Client: The target is a PLAT domain-containing protein from Pseudomonas: MTMSRQHSPSATGTITVYEKVGNEGGGDSKALIVEGAGSDKRQVLEMGDFSARKIHMINIPSATTIELQSKAMEGGTPKWWIKLKTTHAPSDLDQHDIDQYVNRNGKGSFIPTALGILVVDKSENPATRDSLGKIIVQTSAGRRPTTE

The starting minibinder is: SEEDEDMERLNRNILAFFREMLRRGAPVAQARDALEFFEDELADDPQAVDALRQLRAMLAAYERRQ

Structure prediction before any mutation:
């Protein structure tokens, strides 16, 4: 009998951004399909002309790094940014305004409505409304084999 | 030092987070995931040895109650 790993890269998730919800409720959306745990992949979702207001994360694998960066640059560096990590699978982030998430949660804190998303680090400058430029996702390379 | 104070605060936040996760009745698999994440994240932090020990004890007690 061989010892088997229980770590499966088949779990996938999504990060979705929405424009202003307005009086129509639904707004346009843009999404990134997050690769599974263990894939060790870097994925980037560029906003381009998209004016992202809200963000929603569903079924994100554990130990995934997610960085949000402004469109605006200062000396080659995003004017504002925040780096997040997920602590377990699945991790979710309820739909909320991006600037509010960034501005209300400090380095070393856990986002309350997500229960398990850690703010690893962030810029001194606050996020401004509708100014997200890109999302960068780095999935884990894998966890140590589980022994039974 | 300022880095030492930052790490102490992070360790307290981690303990508080994990305690709340278990209080809310998280599935054991999610709690194990979180502990593995913290083991890896804090592997090189000597100030985290006590925090990791506490996390392990909390999970073990939780598993027994399930």
């Amino acid at each position: 009998m061989t010892m088997s790993r229980q770590h499966s890269p088949s779990a996938t998730g999504t990060i979705t951004v929405y424009e202003k919800v307005g009086n129509e409720g639904g707004g346009d959306s843009k999404a990134l399909i997050v690769e599974g745990a263990g894939s060790d992949k870097r994925q980037v979702l560029e906003m381009g002309d998209f004016s992202a207001r809200k963000i929603h994360m569903i079924n994100i694998p554990s130990a995934t790094t997610i960085e949000l960066q402004s469109k605006a640059m200062e000396g080659g560096t995003p004017k504002w940014w925040i780096k997040l990590k997920t602590t377990h699978a699945p991790s979710d982030l309820d739909q909320h305004d991006i600037d509010q998430y960034v501005n209300r949660n400090g380095k070393g804190s856990f986002i309350p409505t997500a229960l398990g998303i850690l703010v690893v680090d962030k810029s001194e400058n606050p996020a401004t409304r509708d100014s997200l430029g890109k999302i960068i996702v780095q999935t884990s390379a894998g966890r140590r084999p589980t022994t039974e | 030092s300022e880095e030492d104070e930052d790490m102490e605060r992070l360790n307290r936040n981690i303990l508080a987070f994990f305690r709340e996760m278990l209080r809310r009745g998280a599935p054991v698999a999610q709690a194990r995931d979180a502990l593995e994440f913290f083991e890896d994240e804090l592997a090189d932090d000597p100030q985290a040895v006590d925090a990791l020990r506490q996390l392990r004890a909390m999970l073990a007690a939780y598993e027994r109650r399930q």

Consultant: All the structures and binding outcomes here are computational predictions, not measurements.

Client: What does F17V, in the binder's first helix, do in the first round?

Consultant: It is predicted to bind far worse. In the parent, meaning the best design so far, F17 rests against the target's F110, L115 and G116. The variant cannot be placed reliably on the target, perhaps because valine is too short to fill this hydrophobic patch.

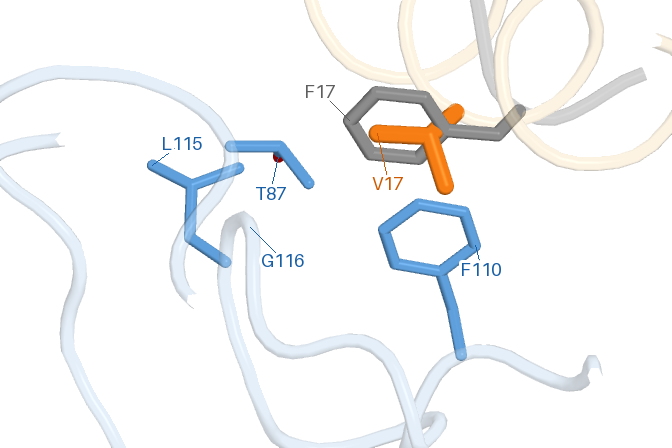
F17V near target F110, L115 and G116, with the old side chain gray, the new one orange and target residues blue. These views use one predicted model apiece and draw its polar contacts as dashes; the text counts only contacts that most of the models share.

Client: How about L10P with F17Y, both in the first helix?

Consultant: Predicted binding is far worse, so the parent stays. Binder L10 originally touches target G108, but no dependable complex emerges for the pair. Proline can break a helix, though this round cannot separate the two mutations.

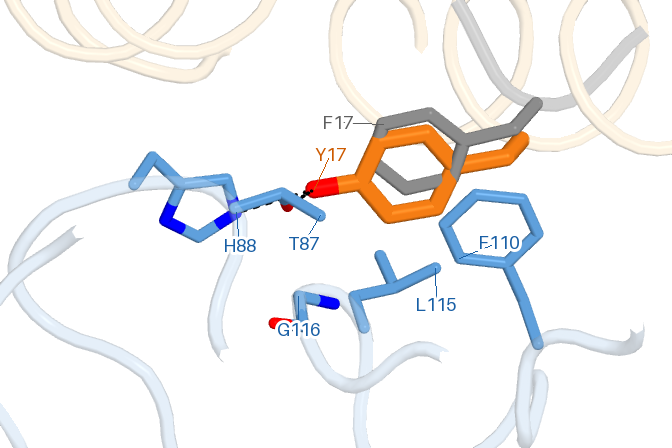
F17Y beside target H88, F110, L115 and G116.

Client: And E36R, in the second helix?

Consultant: That is predicted to bind better and becomes the parent. Binder E36 forms a salt bridge with target R143, whereas R36 has no consistent partner in this model. The contacts do not explain the gain.

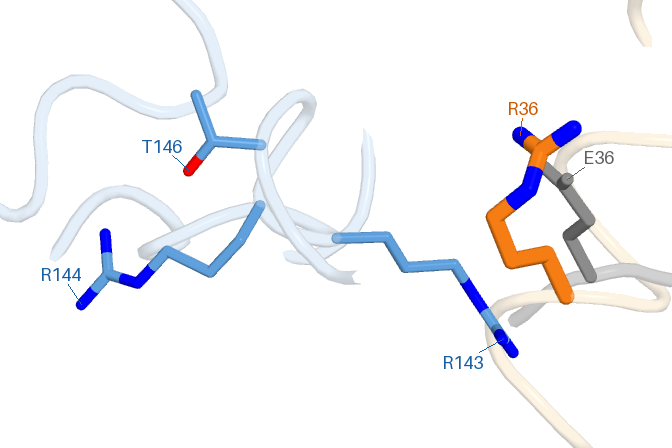
E36R with target R143, R144 and T146.

Client: What happens with D33P and R36V in that same helix?

Consultant: The pair is expected to bind far worse and is dropped. Binder D33 lies against target H88 and hydrogen-bonds to the backbone of target A89, while R36 has no steady contact to lose. The variant's placement is uncertain. Proline may remove that bond and distort the helix, but valine could contribute too.

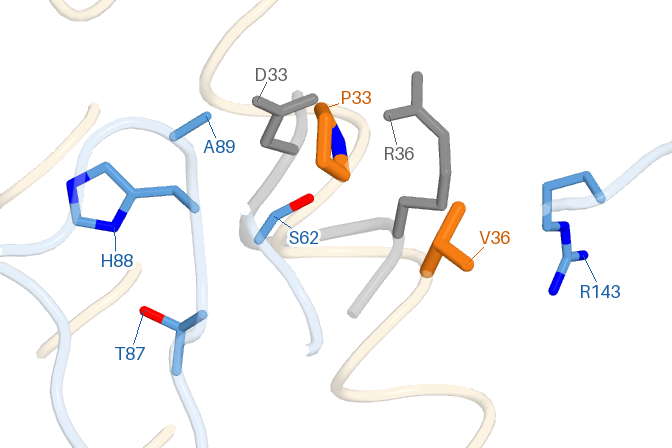
D33P and R36V near target H88, A89 and R143.

Client: What about F17Y alone?

Consultant: It is predicted to bind better and is carried forward. The ring still meets target F110, while tyrosine adds packing against target H88 and hydrogen bonds to H88 and the G116 backbone. These apparently outweigh losing binder A34's backbone bond to target T87 and binder F37's contact with target L118. The result also points to L10P as the likely problem in round two.

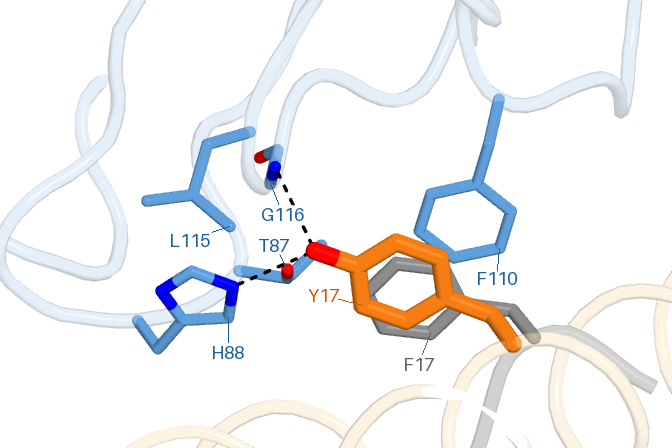
F17Y among target T87, H88, F110 and G116.

Client: How does N13S, one helical turn away, fare?

Consultant: Far worse in predicted binding, so N13 stays. Serine keeps the hydrogen bond to the target's G108 backbone but loses asparagine's contact with target F110, and binder M21 comes away from target H88. The hydrogen bond alone seems insufficient; the side chain's reach probably matters as well.

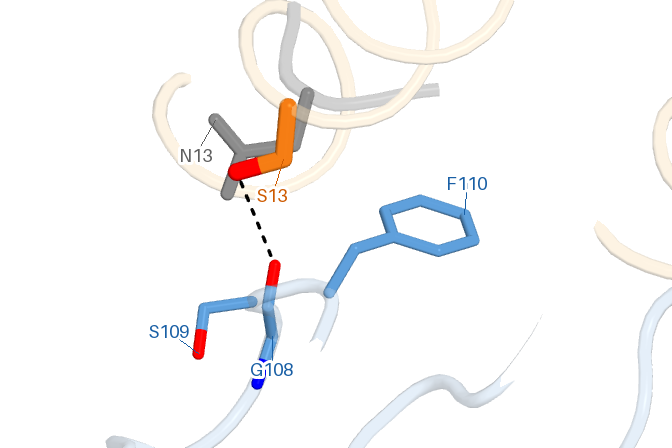
N13S beside target G108, S109 and F110.

Client: Suppose Y17F is combined with D33E?

Consultant: This variant is predicted to bind worse and is set aside. Without the hydroxyl, binder position 17 loses both hydrogen bonds, and both it and A34 lose contact with target H88. Binder E33 keeps aspartate's contacts, and Q30 gains a bond to the target's A89 backbone. The losses suggest Y17F is responsible, though this round does not isolate it.

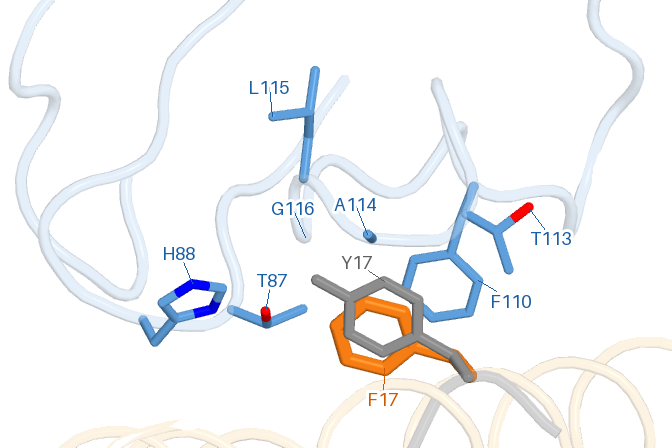
Y17F with target H88, F110 and G116.

Client: What comes of N13H together with R36D?

Consultant: Computed binding is far worse, and neither is kept. In the current parent, N13 engages target G108 and F110, while R36 now lies along target R143 and R144 and bonds to their backbone. The variant has no trustworthy bound arrangement. Histidine may fit poorly, or aspartate may be too short to replace arginine.

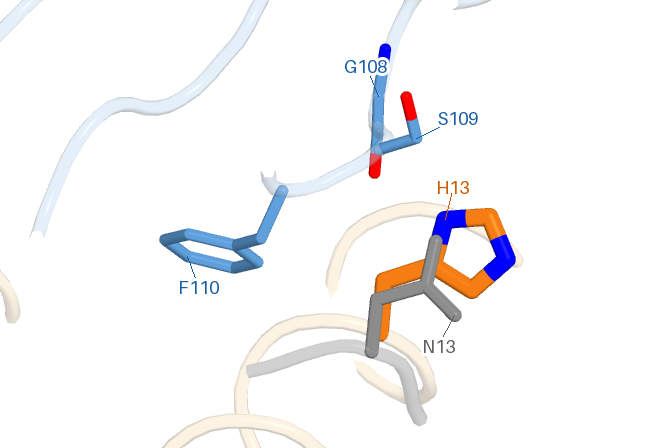
N13H near target G108, S109 and F110.

Client: And D33Y by itself?

Consultant: It is predicted to bind far worse, leaving the parent unchanged. There is no reliable complex to inspect, but a bulky ring plausibly cannot fit where aspartate tucks against target H88 and bonds to the A89 backbone.

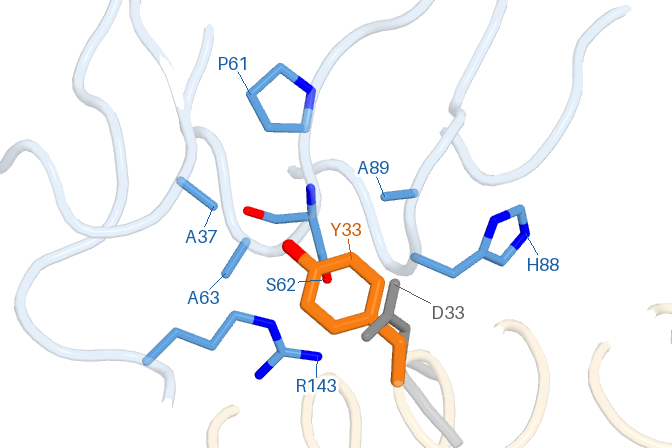
D33Y laid onto the parent's pose, near target S62, H88, A89 and R143.

Client: What about D33E with D45K, a mutation in a binder loop?

Consultant: Together they are predicted to bind better, making a new parent. Glutamate, one carbon longer, preserves the contacts with target H88 and A89 and also reaches target S62. Binder Q30 gains a hydrogen bond to the A89 backbone too. Position 45 has no steady target contact before or after. The visible changes center on E33, but the credit belongs to the pair.

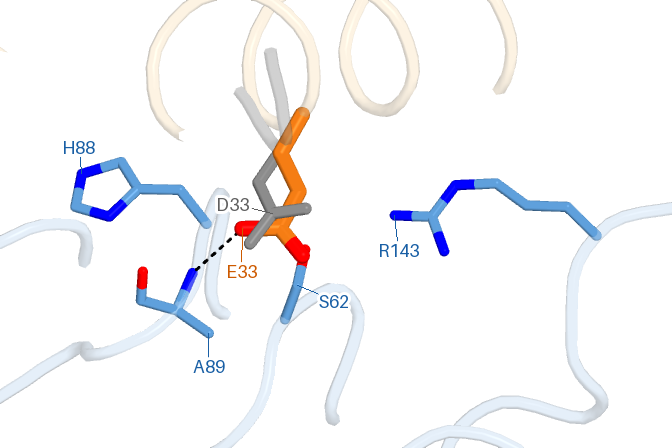
D33E with target S62, H88, A89 and R143.

Client: How does Y17F alone do on this parent?

Consultant: The prediction is worse binding, so Y17 remains. Phenylalanine still touches target F110 and G116 but cannot make the hydroxyl's bonds to target H88 and the G116 backbone. Binder A34 also loses H88, although binder N13 gains contact with F110. This comparison supports a role for the hydroxyl beyond that of the ring.

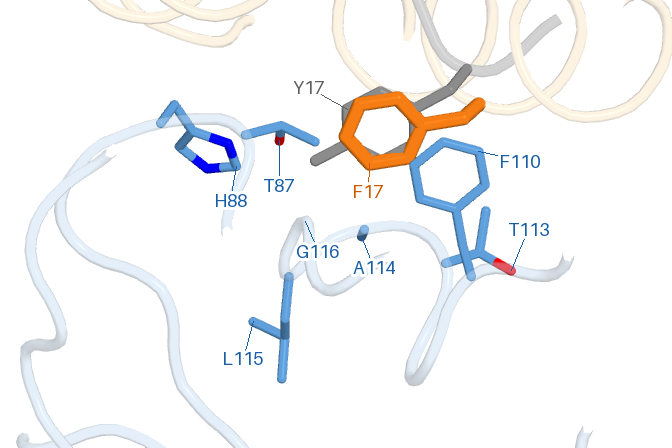
Y17F beside target H88, F110, L115 and G116.

Client: What does E20Q do in the first helix?

Consultant: Predicted binding is essentially unchanged, and the parent keeps E20. Neither side chain consistently touches the target, which is probably why removing the charge matters little.

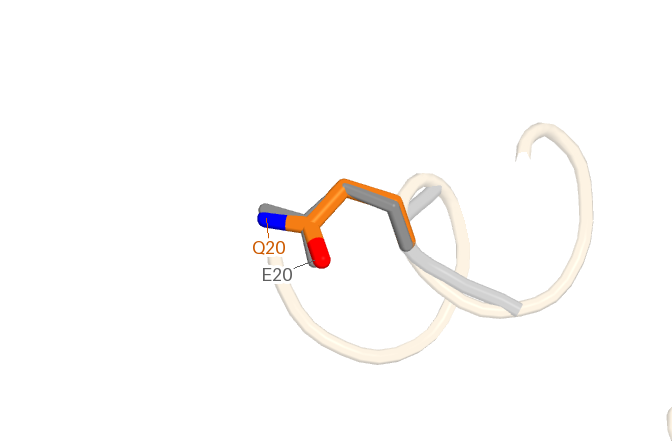
E20Q, with no target residue close enough to draw.

Client: And E33N, on the second helix?

Consultant: It is expected to bind worse, so E33 stays. Asparagine retains the contacts with target H88 and A89 but no longer reaches target S62, and binder Q30 loses its bond to A89. Those are the contacts that arrive with glutamate, suggesting length matters, although the lost charge could also count.

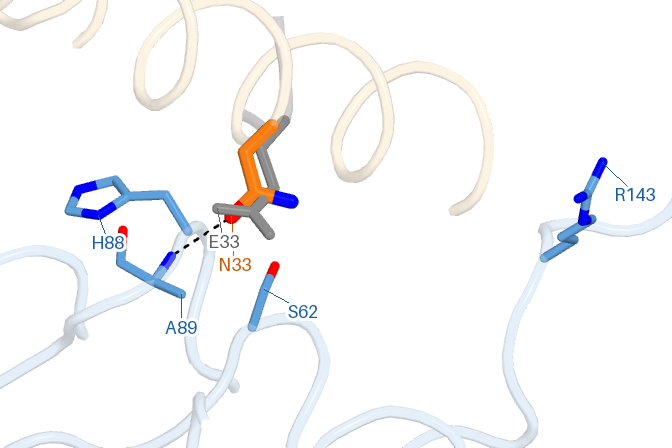
E33N near target S62, H88 and A89.

Client: What if E33Y comes with F38H, also in the second helix?

Consultant: Modelled binding is far worse, and both are discarded. The parent's E33 meets target S62, H88 and A89, and its F38 sits against target T87 and F110. The variant finds no convincing placement. Tyrosine at 33 is already unfavorable alone, so this says little about the more polar histidine at 38.

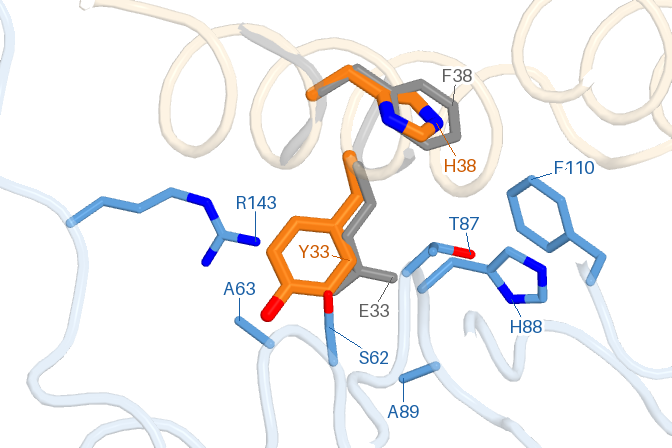
E33Y and F38H laid onto the parent's pose, near target S62, T87, H88 and F110.

Client: How about R36E, restoring the starting residue?

Consultant: It is predicted to bind about equally well, so R36 is retained. Arginine touches target R143 despite their like charges, while glutamate keeps that contact and makes a salt bridge. Exposed salt bridges often add little because water competes for the charges, which may apply here. The contacts leave arginine's earlier advantage unexplained.

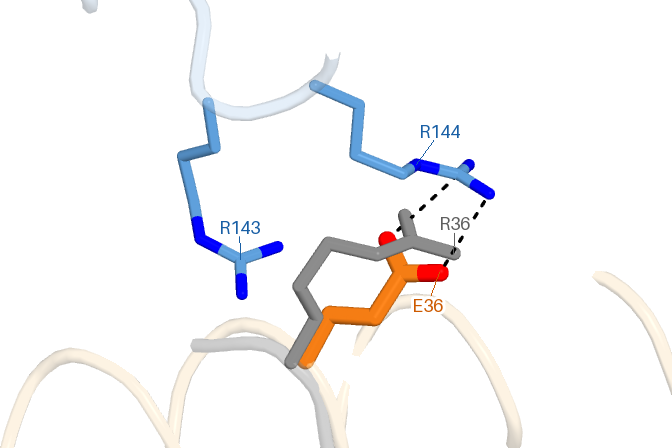
R36E beside target R143 and R144.

Client: What about the neighboring mutations F37L and F38Y?

Consultant: They are predicted to bind far worse, and the parent stands. Its F37 covers target A63, K85 and T87, beside F38 on target T87 and F110. No reliable complex is found for the variant. Leucine may cover too little surface, or tyrosine's hydroxyl may be hard to accommodate; their effects cannot be separated.

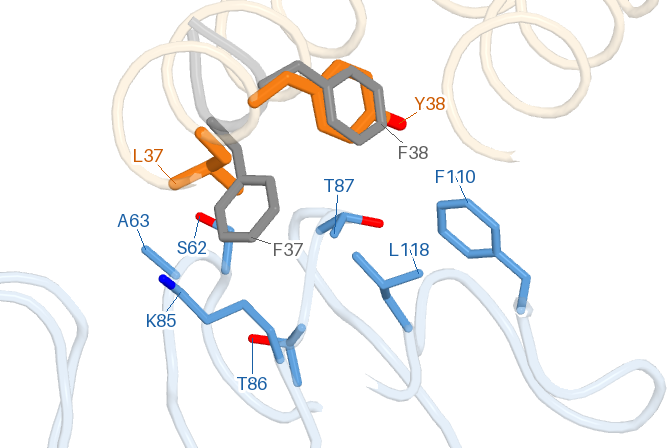
F37L and F38Y with target A63, K85, T87 and F110.

Client: Which design is best overall?

Consultant: The one carrying F17Y, D33E, E36R and D45K, which is predicted to bind far better than the start, with a confidently modelled interface: SEEDEDMERLNRNILAYFREMLRRGAPVAQAREALRFFEDELADKPQAVDALRQLRAMLAAYERRQ

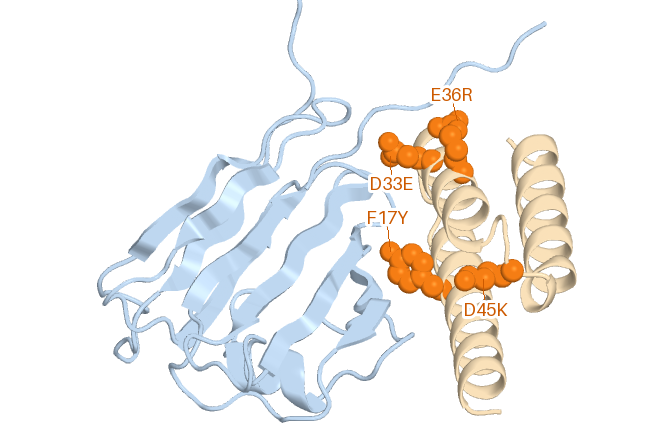
The whole final complex, with the target pale blue, the binder pale orange and side chains that differ from the start as orange spheres.

Client: So what does this target want from a binder?

Consultant: The predictions favor two helices that combine hydrophobic packing around target F110 and T87 with hydrogen bonds to the target's loop backbones. On the first helix, position 17 does best with tyrosine, whose ring meets target F110 while its hydroxyl bonds to H88 and G116. Position 13 favors asparagine over serine beside target G108. Binder L10, I14 and M21 supply further hydrophobic contacts.

On the second helix, the favored design has glutamate at 33, long and flexible enough to reach target S62, H88 and A89, with binder Q30 alongside. Phenylalanines at 37 and 38 flank target T87, though neither is varied alone. Binder D6 and E41 form modelled salt bridges with target K107 and K85, whose value is untested. Charge at binder positions 20 and 36 seems to matter little in the final design.

The predictions argue against a small side chain or a missing hydroxyl at 17, shortening 13, a bulky ring at 33 and, less directly, proline within either helix.